# Designing a minibinder against a Kocuria helix-turn-helix protein

The target is a helix-turn-helix DNA binding domain protein from Kocuria.

Target sequence: MSSADSSSETLGGLTATAAQRDREKREAVQRRNAAIRAARRDGARPADLTRESALHPQMVYRIISAASPEPEAGDVAALAEAARTATTRYEDALTRRNDAIRAAVDDGMKVVEVMEATGLSHQTIHVVRKDATTH

Starting binder sequence: MLDKLNEYPPDTQGFILLQVQIDDPDKLVEYLKKNYPEISEEVLESAKNGEDGWVEPLKKKFGKKFYEATPEEVEKKMKEVKKIIKELQ

In silico complex, binder last:
């Protein structure tokens, strides 16, 4: 059993990991989107991009319609897979964070203490707790 | 403009909000914040950055015509939506 310091560090650490996974997901999504836009400029049809990326067609439409900086050609299928992997890692980190928040509250930690340890808003913690309550 | 959104069919509302995200992401975030308090701050920030996470919690509201549309149906619908938005400006 770790000390109380380890408990507090674990909440902060899990929150920091989720934030890092969110940044990694965002970067992977941006690379995927750039590759989709580059392929579109090179003549790929939206149906081909939908098939290659496995995204819903309305999301492909949004990607190709947005004002675009540039540049990177890339393998649409490979970059879409990388974005799915990064998204899964982020979702896993969120699950671990949220489970730890629920456990801490169940053990008597006050919401204000969870806010201090994680840096999360009261609304976010309320949503996390409400989901556990409905189970 | 978005105060009239509820006058449109649910699937059309989804496509209008998609076009709003393209044109002015801050307006999308304002709308989501006001009308969907269950959406987390993380999802709102991602929507502001042009990401799609905001769609999943609203999937049932927009319905199958929105999220099961074929690429051709999306393209046709978005041409219609662009006309709607232009006429409201």

All structures and binding outcomes described here are predicted by computation, and none has been measured in an experiment.

## The first helix and the contact with target Arg26

The first mutant is L18F. Binder Leu18, in helix 1, rests against target Gln58. Predicted binding is essentially unchanged, so the starting design remains the baseline, the design to which each new mutant is compared. The binder shifts on the target, and the larger ring reaches target Pro57 and Tyr61 as well as Gln58, with no evident net benefit.

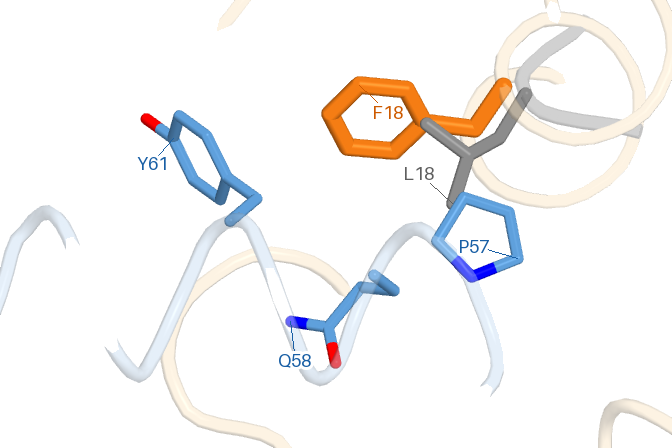
L18F near target Pro57, Gln58 and Tyr61, with the old binder overlaid on the new pose, the old side chain gray, the new one orange and target residues blue. These views use one predicted model apiece and draw its polar contacts as dashes; some don't hold up in repeat predictions, and the text doesn't count them.

N49W changes a helix 3 asparagine that only grazes target Arg26. The mutation is predicted to boost binding and enters the baseline. Binder Trp49 now lies against that arginine, and binder Gln21 gains contact with target Arg62. A broad aromatic ring is a good partner for arginine's long chain and flat, charged tip, which probably explains the gain.

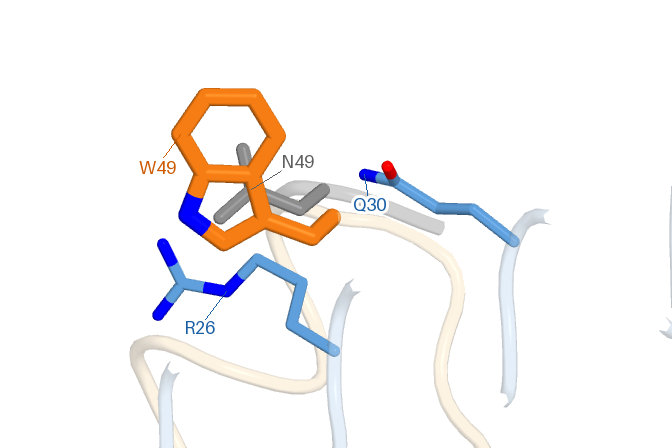
N49W beside target Arg26 and Gln30.

I22A shortens a helix 1 side chain that touches target Tyr61, Arg62 and Ser65. This mutant ranks better and becomes the baseline. Of those partners, alanine keeps only Ser65, and binder Lys82 loses its hydrogen bond to target Tyr61. However, binder Gln21 now hydrogen-bonds to target Arg62, while binder Phe15 and Glu41 meet target Gln58 and Gln123, respectively. Removing bulk may let the surrounding surfaces fit more closely.

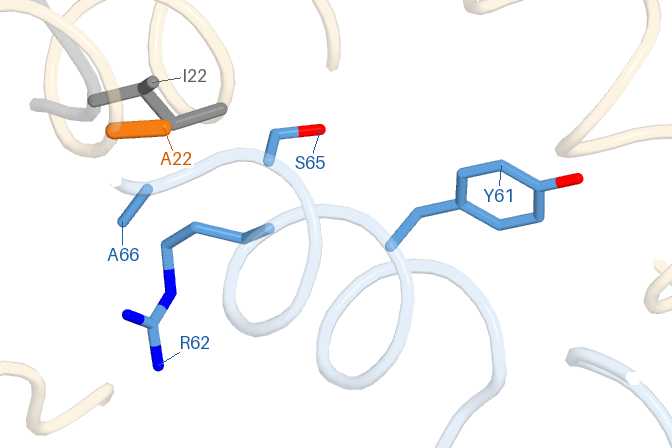
I22A with target Tyr61, Arg62, Ser65 and Ala66.

## The acidic end of helix 3 and the face of helix 1

E41K+A69G alters two separate sites. Binder Glu41, in helix 3, hydrogen-bonds to target Ser121 and Thr124 and touches Gln123, whereas binder Ala69, in a loop, scarcely reaches target Pro57 and Gln58. Predicted binding is sharply reduced, and the pair is dropped. No reliable bound arrangement emerges. Lysine cannot accept hydrogen bonds as a carboxylate does, and glycine may loosen the loop, so either mutation could be responsible.

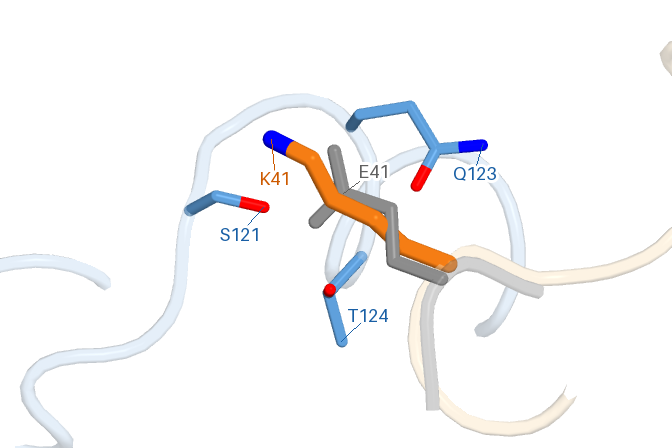
E41K near target Ser121, Gln123 and Thr124, with the mutant overlaid on the earlier design's pose.

A22S+E41D adds a hydroxyl to binder Ala22, which sits against target Ser65, and shortens the same hydrogen-bonding glutamate. The combination ranks far worse and is not kept. Binder Ser22 only brushes target Arg62, binder Asp41 retains just the bond to target Ser121, and binder Gln21 loses its bond to Arg62. This mutant alone cannot show which change does the harm.

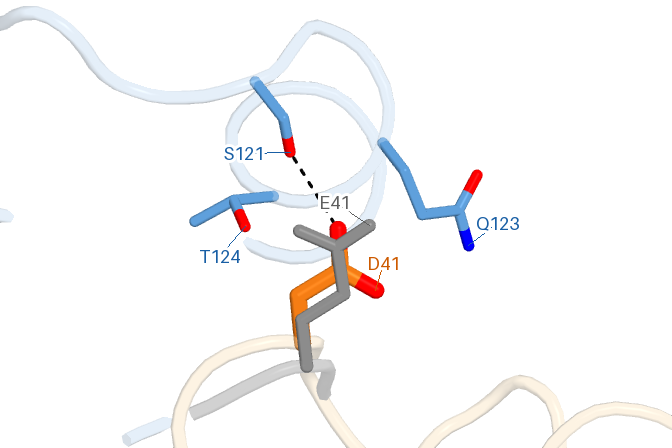
The E41D mutation of the pair, with target Ser121, Gln123 and Thr124.

L18I moves the branch point of binder Leu18, which in this baseline contacts target Gln58 and Met59. The change is expected to reduce affinity, so leucine stays. Isoleucine keeps both partners and adds target Arg62, but binder Glu75 loses contact with target Tyr61. Branching next to the backbone may suit this helical position less well.

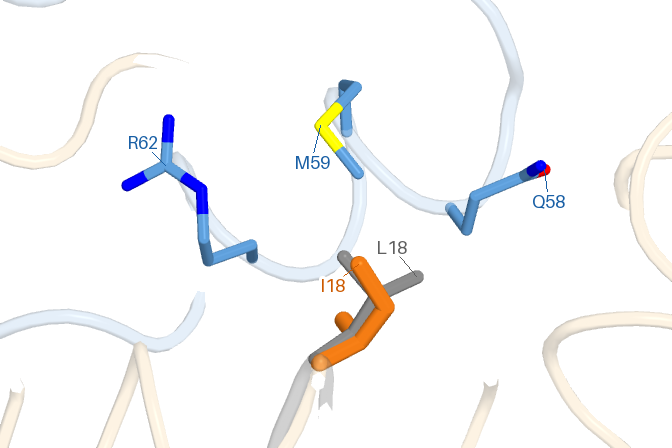
L18I among target Gln58, Met59 and Arg62.

L18F returns, now on a baseline carrying I22A+N49W, to replace the leucine lying against target Gln58 and Met59. Here it is predicted to diminish binding and is set aside. The ring adds contact with target Arg62, and binder Trp49 gains a backbone hydrogen bond with target Gln30. Yet hydrogen bonds disappear between binder Glu41 and target Thr124, and between binder Phe66 and target Gln58. Bulk that the starting design accommodates seems to disturb this altered fit.

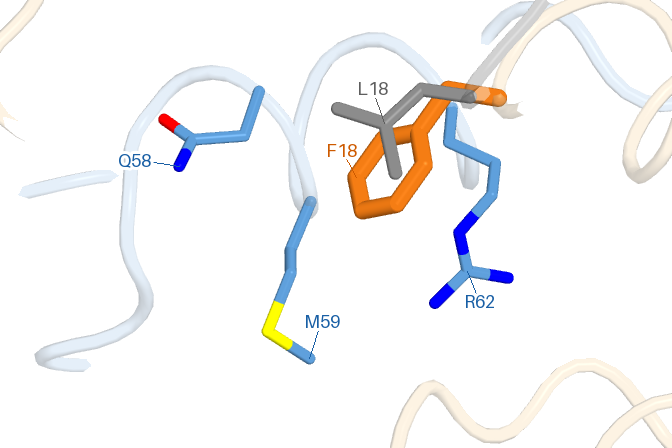
L18F among target Gln58, Met59 and Arg62.

E42Q removes the charge from binder Glu42, the helix 3 residue that forms a salt bridge with target Arg97. The mutation is predicted to be severely damaging, and the baseline stands. Glutamine hydrogen-bonds to target Tyr90 instead, and binder Glu41 no longer touches target Gln123. Because glutamine and glutamate are so alike in shape, the lost charge pairing is the likely cause.

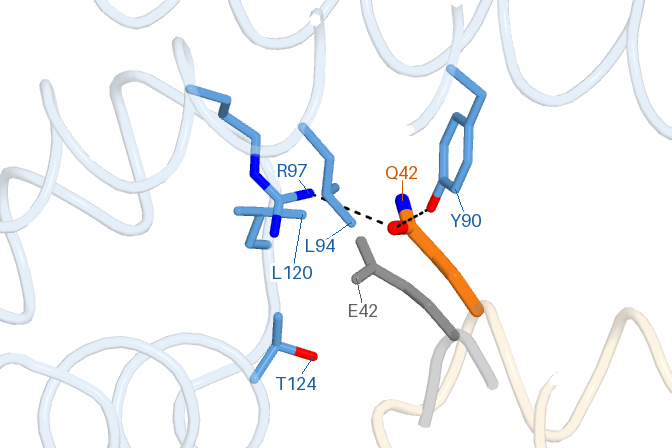
E42Q with target Tyr90, Leu94, Arg97, Leu120 and Thr124.

## Packing sites on helices 3, 5 and 1

W49L replaces the binder tryptophan that covers target Arg26. Predicted binding falls steeply, so tryptophan is retained. The mutant cannot be placed on the target with confidence. Hydrophobicity alone appears insufficient here, perhaps because leucine offers the arginine no flat aromatic face.

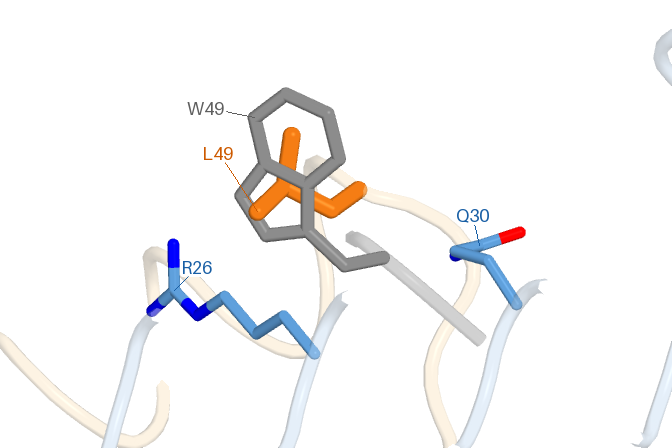
W49L beside target Arg26 and Gln30.

V74S puts a polar residue in helix 5, where binder Val74 nestles among target Pro57, Gln58 and Tyr61. It ranks far below the baseline and is discarded. The modelled complex is too uncertain for new contacts to be assigned. Serine probably underfills the site and places a hydroxyl against proline and tyrosine rings that favor nonpolar neighbors.

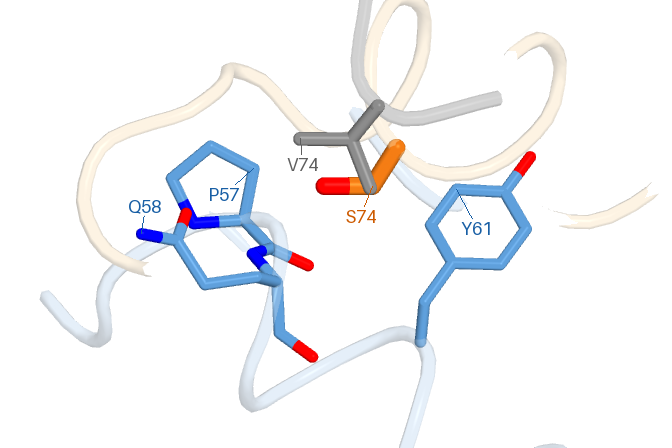
V74S near target Pro57, Gln58 and Tyr61, with the mutant overlaid on the earlier design's pose.

Q21R+I39L changes binder Gln21 in helix 1, which both touches and hydrogen-bonds to target Arg62, and binder Ile39, a loop residue in marginal contact with target Gln123. Together they are expected to reduce affinity greatly, and neither is carried forward. Again there is no dependable binding geometry. Repulsion between the new arginine and target Arg62 is plausible, although an effect of I39L cannot be excluded.

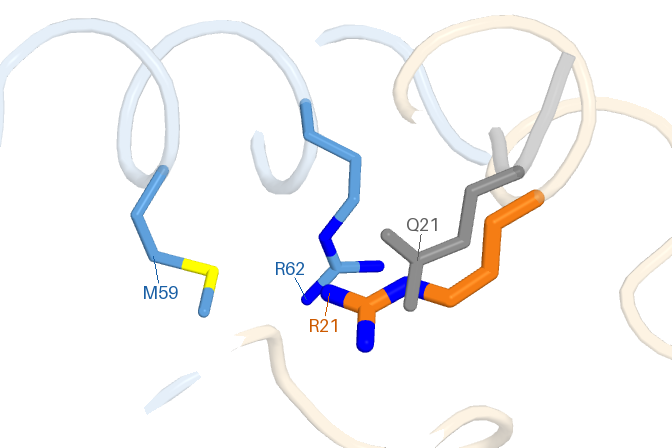
The Q21R mutation of the pair, with target Met59 and Arg62.

## Helix 3 and the interface loops

E41D is now made alone, shortening the binder glutamate that bonds to target Ser121 and Thr124 and leans on Gln123. It is predicted to be advantageous and joins the baseline. Aspartate gives up the Thr124 bond but keeps the other contacts. Binder Pro37, Ile39 and Asp41 all gain backbone hydrogen bonds with target Gln123, and binder Glu42 settles against target Thr124. The shorter acid seems to draw the neighboring loop toward the target. Since A22S+E41D comes from the same baseline, its poor ranking points to A22S, alone or in combination.

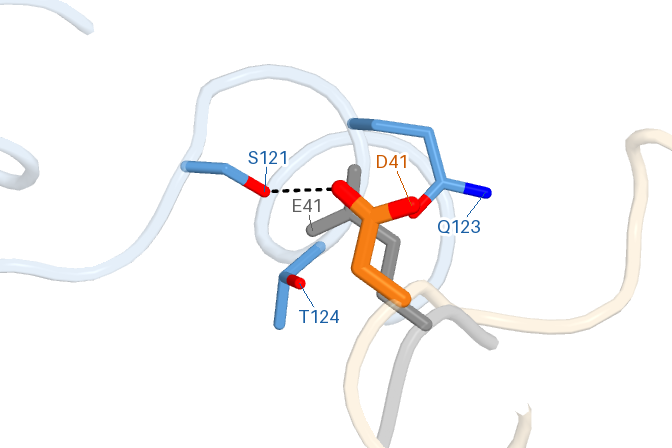
E41D as a single mutation, with target Ser121, Gln123 and Thr124.

A69L enlarges binder Ala69, which lies at the very edge of contact with target Pro57. This mutant ranks much worse and is rejected. Leucine hardly touches the proline either. Elsewhere, binder Gln19 and Tyr67 gain contacts with target Ser65 and His56, respectively, while binder Ala22 and Asp41 lose their packing against target Ser65 and Gln123. These exchanges do not clearly explain so large a drop.

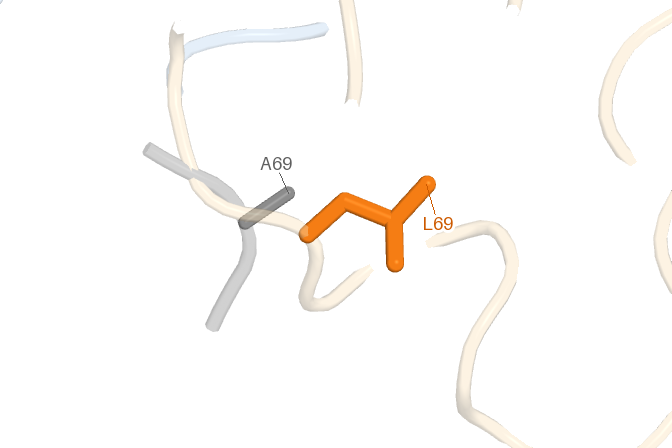
A69L, with no target residue close enough to be drawn.

E51D+A69V changes two loop residues. Binder Glu51 lies along target Lys25 and forms a salt bridge with it, but also sits near the negative charge of target Asp22. Binder Ala69 still only skims target Pro57. The pair is expected to enhance affinity, and both mutations enter the baseline. Binder Asp51 keeps the salt bridge without the close approach to target Asp22, while binder Val69 remains peripheral. Binder Trp49 also gains contact with target Val29, and binder Tyr67 with target His56. Relief of repulsion is a reasonable explanation, but the two mutations' contributions cannot be separated.

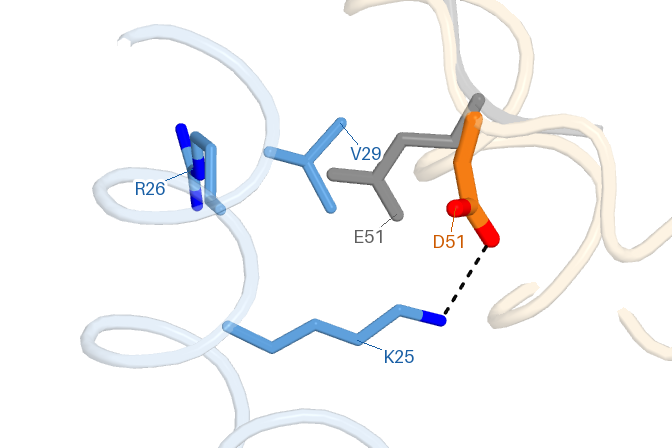
The E51D mutation of the pair, with target Lys25, Arg26 and Val29.

## Helix 1 beside target Arg62

A22L puts a larger side chain in place of binder Ala22, which now rests on target Ala66. Predicted binding is greatly reduced, and alanine stays. Leucine contacts target Arg62 instead, and binder Gln21 loses its packing against that arginine. Farther away, binder Trp49 parts from target Val29, and contacts around target Thr124 rearrange. As with the original isoleucine, bulk here probably interferes with the seating of the binder.

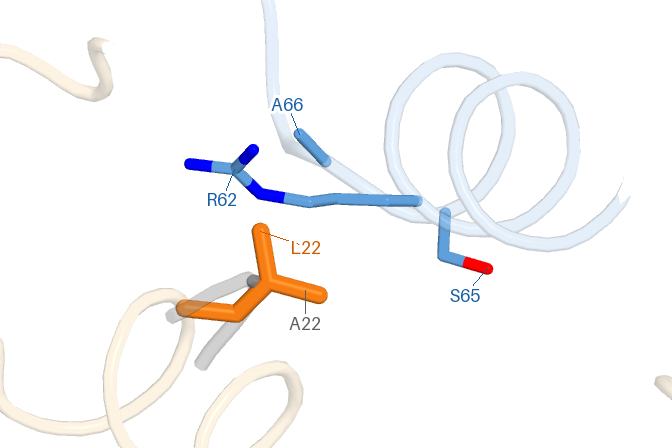
A22L with target Arg62, Ser65 and Ala66.

L18I is repeated on the current baseline, where binder Leu18 still touches target Gln58 and Met59. The mutant ranks worse and is not adopted. Isoleucine trades target Gln58 for Arg62, while binder Val55 and Tyr67 lose contact with target Met59 and His56, respectively. The same outcome in two backgrounds suggests a preference for leucine's shape.

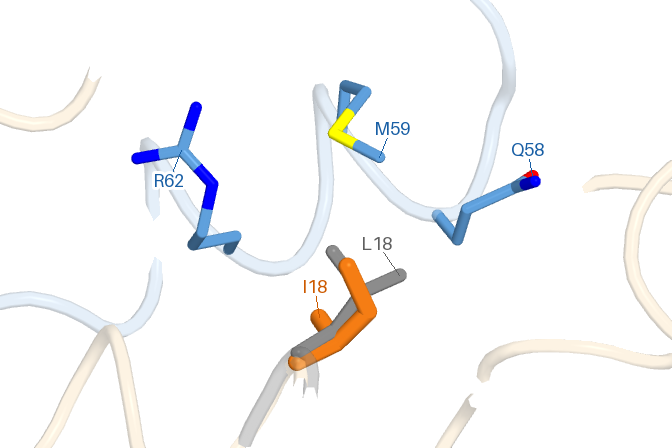
L18I on the updated baseline, with target Gln58, Met59 and Arg62.

## The whole interface

The best design carries I22A+E41D+N49W+E51D+A69V. It ranks far better than the starting design, and its interface is predicted with confidence.

Final binder sequence: MLDKLNEYPPDTQGFILLQVQADDPDKLVEYLKKNYPEISDEVLESAKWGDDGWVEPLKKKFGKKFYEVTPEEVEKKMKEVKKIIKELQ

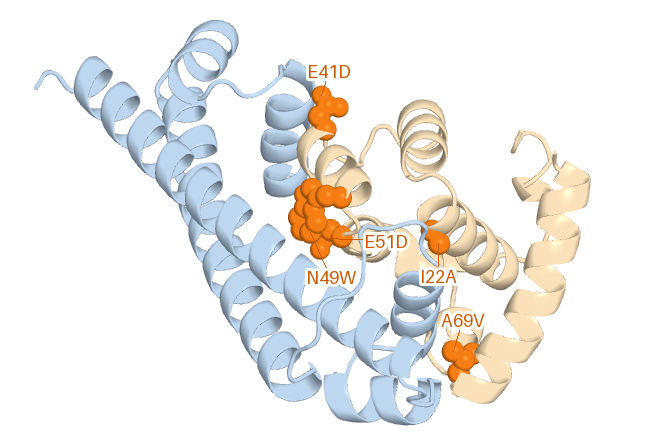
The final complex, with the target pale blue, the binder pale orange and side chains that differ from the start shown as orange spheres.

The predictions favor a binder that covers the target from His56 to Tyr61 with mostly nonpolar side chains, supplied here by Phe15, Leu18, Val55, Phe66, Tyr67, Pro71, Val74 and Met78. Among these, only positions 18 and 74 are tested, and no replacement improves on leucine or valine. Beside this patch, binder Gln21 hydrogen-bonds to target Arg62, and binder position 22 does best with a small, nonpolar alanine.

At the other contact sites, the predictions favor a large aromatic residue at binder position 49, against target Arg26 and Val29, and a negative charge at position 42, opposite target Arg97. A short acid suits binder position 41, beside target Ser121 and Gln123. Another may suit position 51, opposite target Lys25, although it is tested only together with A69V.

The changes to avoid in the binder are bulk at 22, isoleucine or phenylalanine at 18, loss of charge at 42, loss of the ring at 49 and a small polar residue at 74. Leucine at 69 is also disfavored, even though valine is accommodated. Serine at 22 is probably unfavorable, and positive charges at 21 and 41 are suspect, but these cautions rest on double mutants.